The starting design is a 70-residue helical minibinder, and its target is a DUF1573 domain-containing protein from Flavobacterium. All structures and binding outcomes here come from a structure prediction model, and none has been measured in an assay.

Target sequence: MNFAQSGAKIEFLNKDNTIDFGTIFKEKDSGIRFFEFRNTGDLPLIISNVQSTCSCMVFSKPTEPILPGKTGKIEVKYNLTQGTIRKTITVESNAINYDNGKIPLKVKGEVIK

Starting design: SEMTLADYIRALINLIRRFLNVLRKSIEQGGKYAQDLKILRMQIEDTLEEFKGLYKRNYGIDFDEALANQ

Co-folded model of the target and the binder:
């Protein structure tokens, strides 16, 4: 059941809300990827925080509101080490289409030497 | 630098502590923390899977098999 509710809404363009590095060589990949999204609501979208469970990633997020219909991106720089990548990061926002404005995003892959 | 087994154990302990704190708050506040619990559970599962991968790389056997052989 949908309500005609005014507010910011976020839709990620990345398939399944995921950055998938695939299988990569540590020495041949920058570790830089982007979560790209659109404000599909009718009020400005604010990304207030991006956090992870480890120091293995550094984030860059928009500091200005994303106006209705406009896109934004979150840069993820992953410090690549050999092994499995499987992480869920939290985006905090004023989006009304996620409970408490908190969006889980996934990062996965496999790093080989 | 490479993630060590100790690094994964610390991450798991921290995630377990966060899970317990959020669960306690959810009991006190009803369903207010449902999204936090969902995300935290995903993060715990992620860390366990990374740990299993590291364990297999270092010891050549699956972590679940190693536990079953106790």

The binder lays its second helix along the target's strands. At one end, binder Lys32 and Gln35 reach the target's Asp99 to Lys102 stretch, and binder Asp36 forms a salt bridge with Lys102. In the middle, binder Ile39, Met42 and Gln43 cover target Pro104, Thr88 and Thr53. Further along, binder Asp46, Glu49 and Glu50 face target Arg86 and Lys87, and binder Arg57 meets target Gln82. This design is the first baseline, the best so far against which a mutant is compared.

## Mutant 1

Met3Leu + Arg57Tyr is predicted to be neutral. Binder position 3, in a loop, makes no lasting target contact with either side chain. Arg57 lies against target Gln82 and hydrogen-bonds to its backbone, and tyrosine gives up both interactions, which suggests they contribute little. The baseline stays.

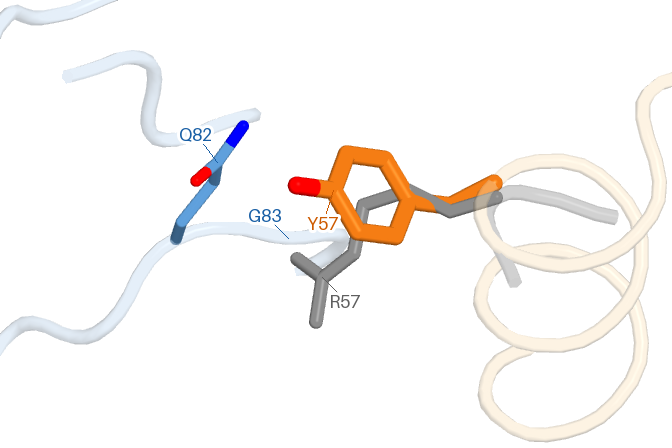
Arg57Tyr beside target Gln82 and Gly83, with the old side chain in gray, the new one in orange and target residues in blue. The close-ups each come from a single predicted structure, whose polar contacts are dashed; a bond that most other predictions lack is treated as absent in the text.

## Mutant 2

Met42Arg + Gln43Met is a large predicted loss, and the model can no longer place the binder reliably. In the baseline, Met42 rests on target Thr88 and Pro104, while Gln43 touches target Thr53 and Thr88 and hydrogen-bonds to the Thr88 backbone. Arginine brings charge to a nonpolar contact, and methionine lacks glutamine's hydrogen-bonding amide. Either could be responsible.

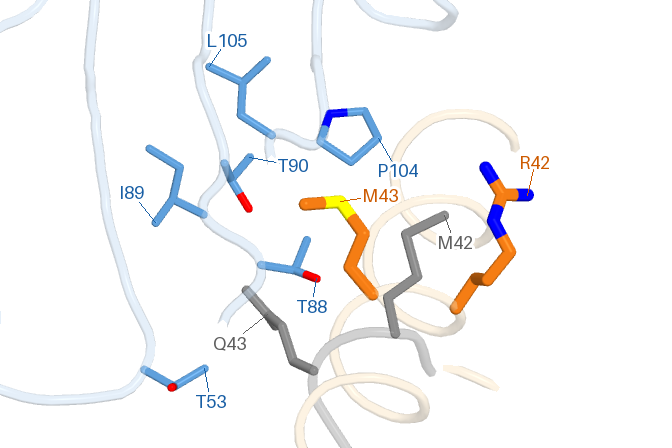
Met42Arg + Gln43Met laid onto the baseline pose, near target Thr53, Thr88 and Pro104.

## Mutant 3

With Leu15Arg + Gln43Ser, predicted affinity is much lower, and no dependable binding mode emerges. Serine is probably too short to reproduce Gln43's bond to the target Thr88 backbone. Leu15, on the first helix, has no steady target contact in the baseline, but a charge there might disturb the binder's own packing.

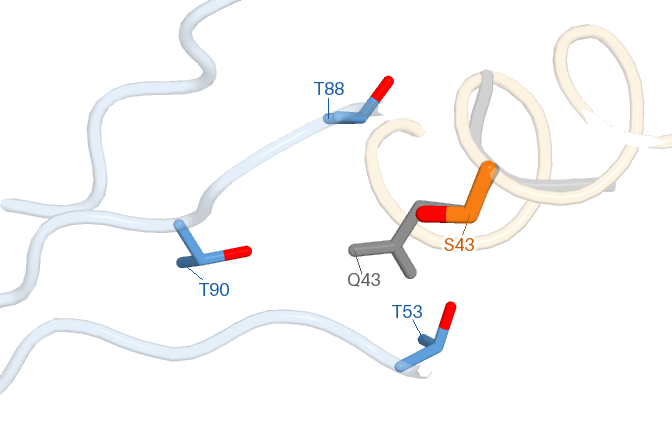
Gln43Ser with target Thr53, Thr88 and Thr90.

## Mutant 4

Leu15Glu + Met42Gln is expected to be a far weaker binder, with no trustworthy placement on the target. Both changes swap a greasy side chain for a polar one. Glutamine is close to methionine in size, but its amide may be a poor match for the ring of target Pro104 and the methyl group of target Thr88. Leu15Glu could also contribute.

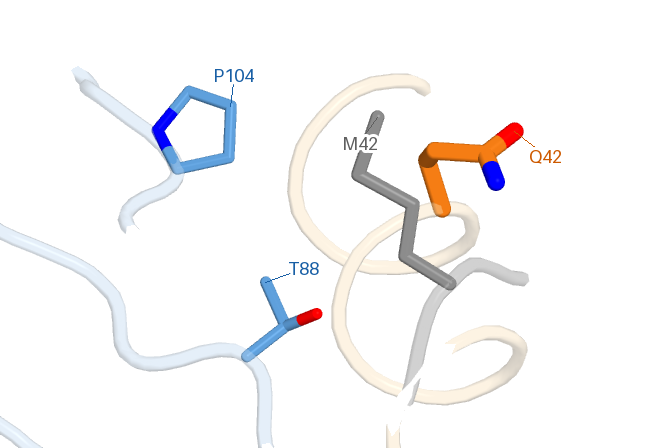
Met42Gln laid onto the baseline pose, next to target Thr88 and Pro104.

## Mutant 5

Met42Ala + Arg57Gln is predicted to be deleterious, though the binder stays docked. Ala42 still touches target Thr88 but no longer reaches Pro104, and Gln57 only grazes target Gln82 and Gly83. Since mutant 1 tolerates losing Arg57's contacts, the shortened side chain at 42 is the likelier cause.

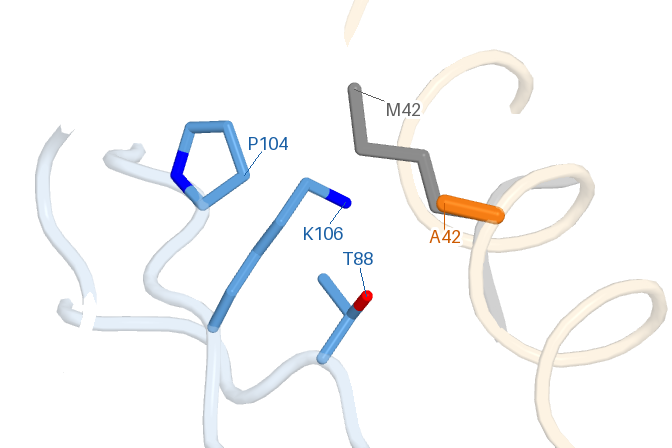
Met42Ala with target Thr88, Pro104 and Lys106.

## Mutant 6

Glu45Asp + Asp46Glu gives a large predicted loss and leaves the binder's position uncertain. Binder Glu45 only brushes target Arg86, but Asp46 is deeply involved. It sits against target Arg86 and Lys87, forms a salt bridge with Arg86, and hydrogen-bonds to both the backbone and side chain of Thr88. Glutamate keeps the charge, yet its extra carbon may push the carboxylate out of this network.

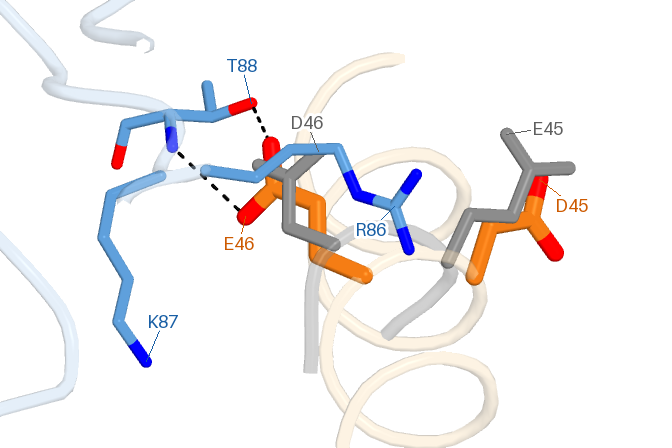
Glu45Asp + Asp46Glu facing target Arg86, Lys87 and Thr88.

## Mutant 7

Predicted affinity falls sharply with Asp46Glu + Glu49Phe, and the model again finds no convincing pose. Binder Glu49 normally lies along target Arg86. Phenylalanine could in principle stack on that arginine, but it removes a complementary charge and comes paired with the longer acid at 46.

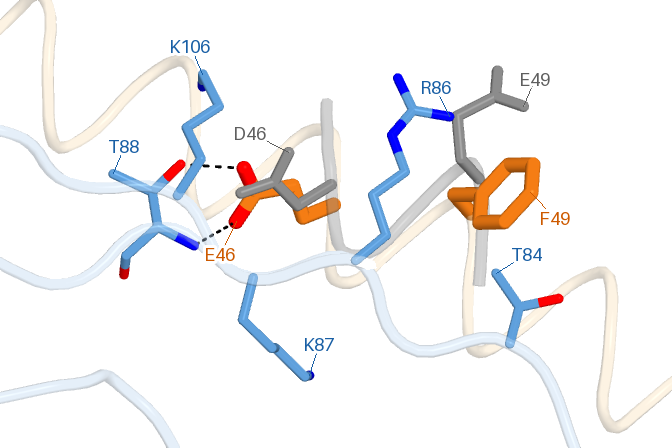
Asp46Glu + Glu49Phe near target Arg86, Lys87 and Thr88.

## Mutant 8

Tyr8Leu + Leu15Tyr leaves predicted affinity about the same, and the baseline is kept. Neither first-helix position holds a target contact before or after. Position 15 accepts a large aromatic here, so the charges in mutants 3 and 4 may have suited it less well, or their partner changes may explain those losses.

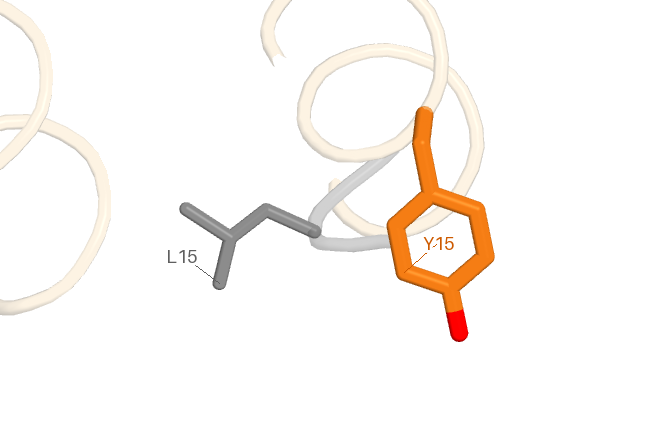
Leu15Tyr with the old binder laid onto the new pose and no target residue close enough to draw.

## Mutant 9

Asp46Glu + Glu49Ile is predicted to be strongly deleterious, without a reliable docked structure. Isoleucine removes the acid beside target Arg86. Asp46Glu has now accompanied three different changes with the same result, which points to side-chain length at 46, although it is never tested alone.

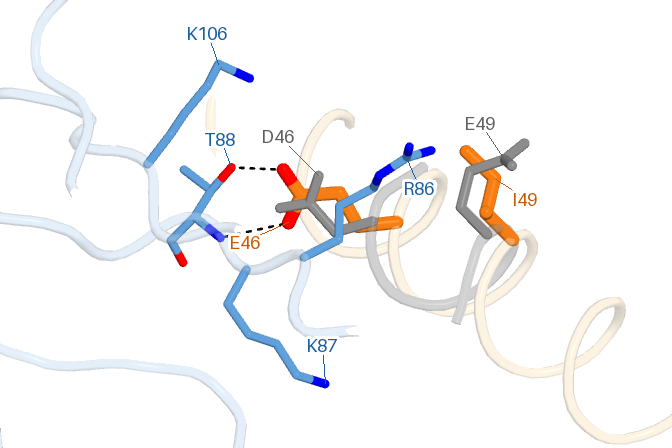
Asp46Glu + Glu49Ile near target Arg86, Lys87 and Thr88.

## Mutant 10

Tyr8His + Arg57Thr brings no clear predicted gain or loss. Binder position 8 still makes no steady target contact, and Thr57 lets go of target Gln82. As in mutant 1, that contact at the edge of the site appears dispensable. The starting design remains the baseline.

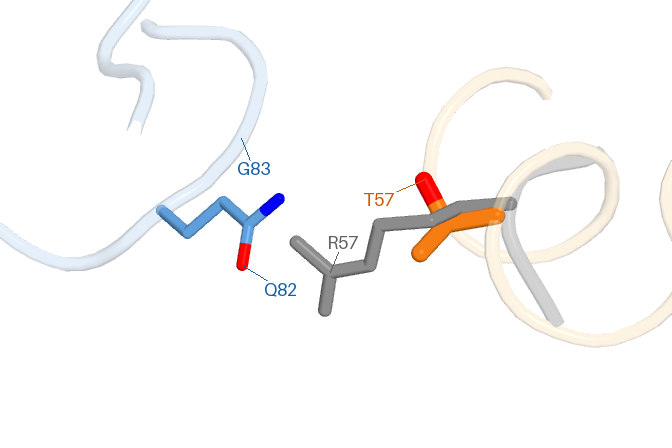
Arg57Thr beside target Gln82 and Gly83.

## Mutant 11

Lys25Ala + Glu28Gln is a predicted gain and becomes the new baseline. Both positions lie on the first helix, and neither holds on to the target before or after. Elsewhere, binder Gln43 loses its close packing with target Thr88. The contacts do not explain the improvement, though alanine's preference for helices could play a part.

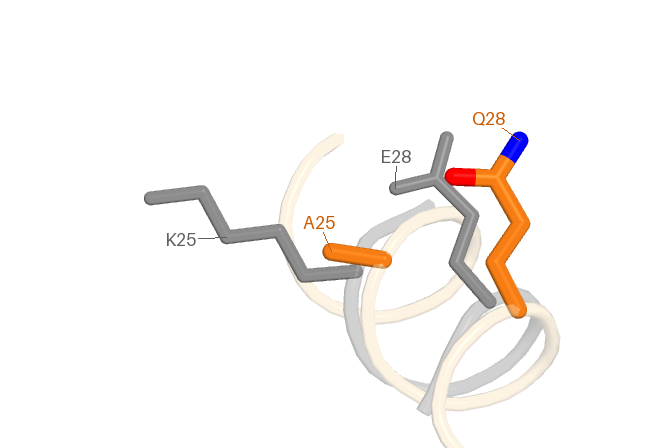
Lys25Ala + Glu28Gln, with no target residue close enough to draw.

## Mutant 12

Glu2Tyr + Arg57Ser is expected to be a stronger binder, so both changes are carried forward. In the current baseline, binder Glu2 forms a salt bridge with target Lys113. Tyrosine trades that for contact with target Thr81 and Gln82, while Ser57 withdraws from Gln82. Binder Met42 also picks up target Lys106. The aromatic ring may cover the target loop better than arginine did, but the two changes cannot be separated.

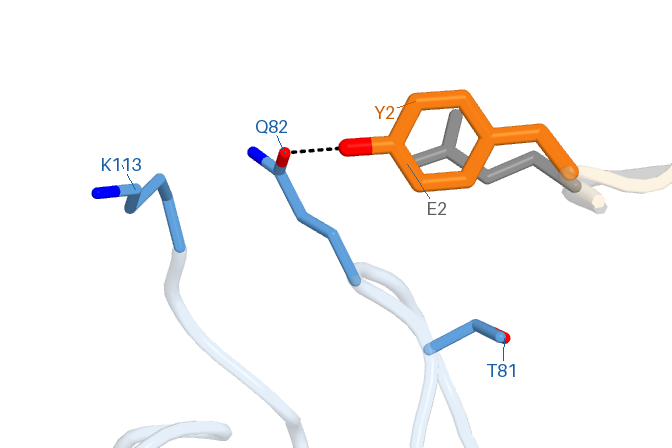
Glu2Tyr with target Thr81, Gln82 and Lys113.

## Mutant 13

For Tyr2His + Glu50Ala, predicted affinity is far lower. Binder Glu50 lies against target Thr84 and Arg86, hydrogen-bonds to the Arg86 backbone and forms a salt bridge with Lys87. Alanine keeps none of this, and His2 loses target Thr81 and Gln82.

Binder Met42 also leaves target Lys106, while binder Lys32 and Ile39 gain contacts with target Asn100 and Lys102, respectively. Removing the acid is a plausible main cause, with position 2 possibly adding to it.

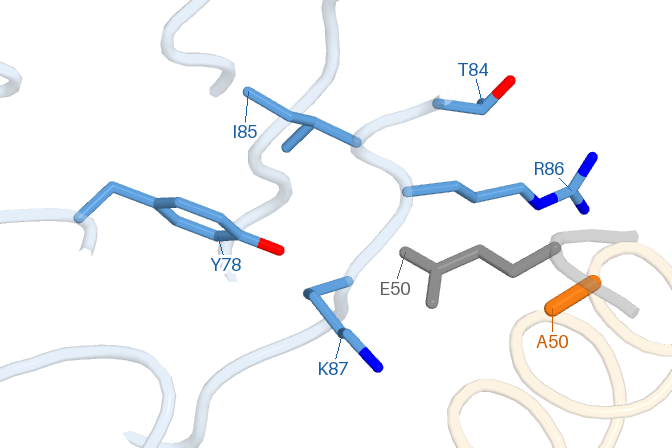
Glu50Ala near target Thr84, Arg86 and Lys87.

## Mutant 14

Gly53Ala + Ser57Arg is predicted to be beneficial and takes over as the baseline. Binder Gly53 hardly reaches target Thr84, whereas alanine's methyl group settles against it. The restored Arg57 touches target Gln82 again, and binder Met42 loses target Lys106. Alanine may both fill a small gap and steady the helix, though the returning arginine could share the credit.

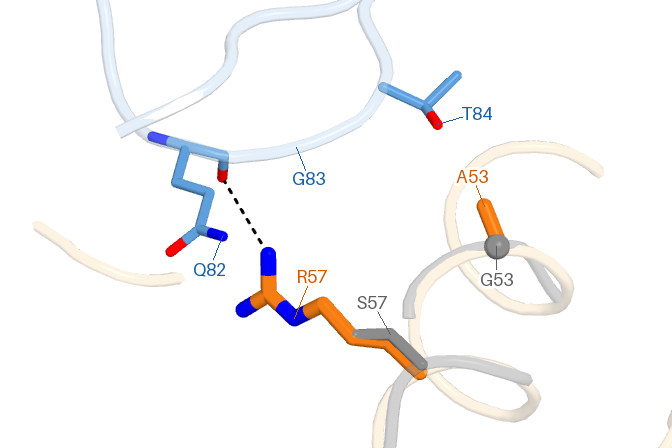
Gly53Ala + Ser57Arg alongside target Gln82, Gly83 and Thr84.

## Mutant 15

Tyr2Arg + Glu50Asp is a large predicted loss. Binder Tyr2 by now only skims target Gln82 and Lys113, and arginine makes no lasting contact. Asp50 keeps the salt bridge with target Lys87 but loses the Arg86 backbone hydrogen bond and the packing against both residues.

Binder Ala53 and Arg57 also come away from target Thr84 and Gln82, while binder Ile39 gains target Lys102. Charge alone seems insufficient at 50, where glutamate's reach may keep this end of the helix seated.

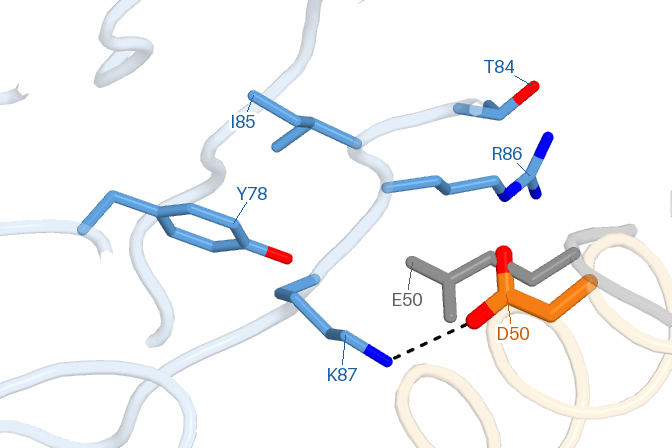
Glu50Asp near target Thr84, Arg86 and Lys87.

## Mutant 16

Tyr2Phe + Asp46Arg is expected to be a much weaker binder, and the model cannot settle on a pose. Phenylalanine merely removes a hydroxyl from a marginal contact. Arg46 is the more likely problem, since it puts a long, positive side chain against target Arg86 and Lys87 and removes the carboxylate that bonds to target Thr88.

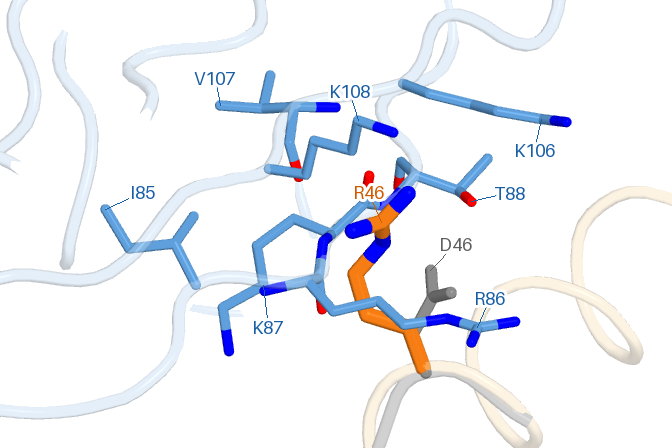
Tyr2Phe's partner change, Asp46Arg, laid onto the baseline pose near target Arg86, Lys87 and Thr88.

## Mutant 17

With Met42Gln + Arg57Ala, predicted affinity drops steeply and the docking becomes unreliable. Alanine shortens the side chain that touches target Gln82, a contact that earlier mutants could spare. Met42Gln also appears in mutant 4, which strengthens the inference that target Thr88 and Pro104 prefer a nonpolar partner.

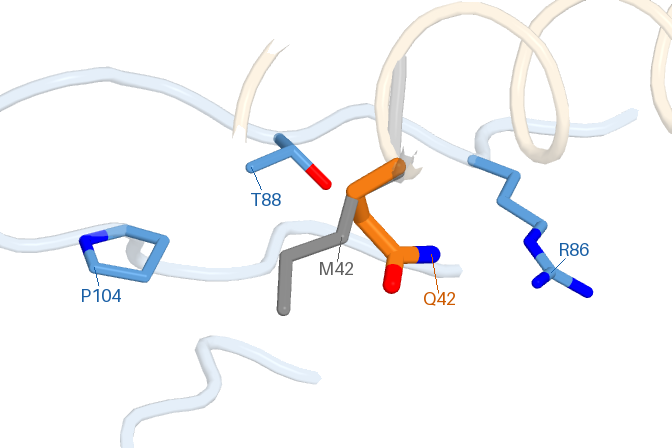
Met42Gln laid onto the baseline pose, with target Arg86, Thr88 and Pro104.

## Mutant 18

Gln35Arg + Asp46Ala is predicted to be highly deleterious, and the binder adopts a different pose. In the baseline, Gln35 touches target Asp99 and hydrogen-bonds to the Lys102 backbone. Arg35 instead forms a salt bridge with target Glu92, and Ala46 ends up against target Pro44 and Pro65. These new contacts probably reflect the loss of the original anchoring.

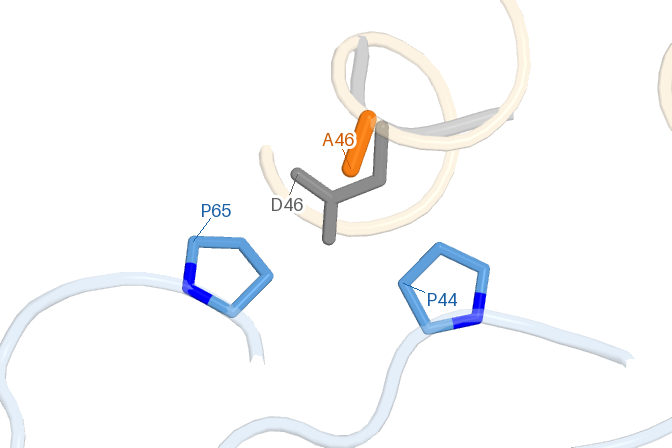
Asp46Ala near target Pro44 and Pro65, with the old binder laid onto the new pose.

## The resulting design

The best design overall is mutant 14, which differs from the start by Glu2Tyr + Lys25Ala + Glu28Gln + Gly53Ala. Its predicted affinity is much higher, and its interface is modelled with confidence. The central contacting residues are unchanged, while binder Ala53 now touches target Thr84 and binder Leu15 touches target Thr53.

Final design: SYMTLADYIRALINLIRRFLNVLRASIQQGGKYAQDLKILRMQIEDTLEEFKALYKRNYGIDFDEALANQ

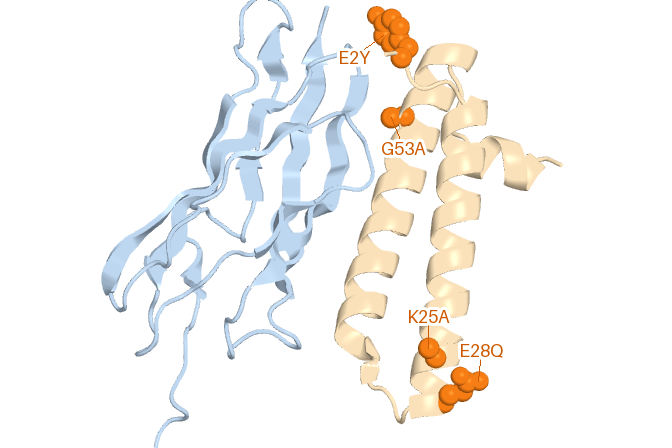
The whole final complex, with the target in pale blue, the binder in pale orange and side chains that differ from the start as orange spheres.

## What this target wants

The predictions favor a helix that presents precisely sized acids to the target's Arg86, Lys87 and Thr88 strand. Binder position 46 does best as aspartate and position 50 as glutamate, each combining a salt bridge with hydrogen bonding to the target backbone. Beside them, the predictions favor a long nonpolar side chain, methionine, at 42 over target Thr88 and Pro104, and glutamine at 43 to reach the Thr88 backbone. Binder Gln35, Asp36, Ile39 and Glu49 supply supporting contacts, though their individual worth is not established.

The predicted gains come from the periphery, with alanine at binder positions 25 and 53, glutamine at 28 and tyrosine at 2, while positions 3, 8 and 57 appear tolerant. Because every change comes in a pair, these assignments remain inferences. The predictions argue against resizing or removing the acids at 46 and 50, making 42 small or polar, replacing Gln43 and, less certainly, putting a charge at 15.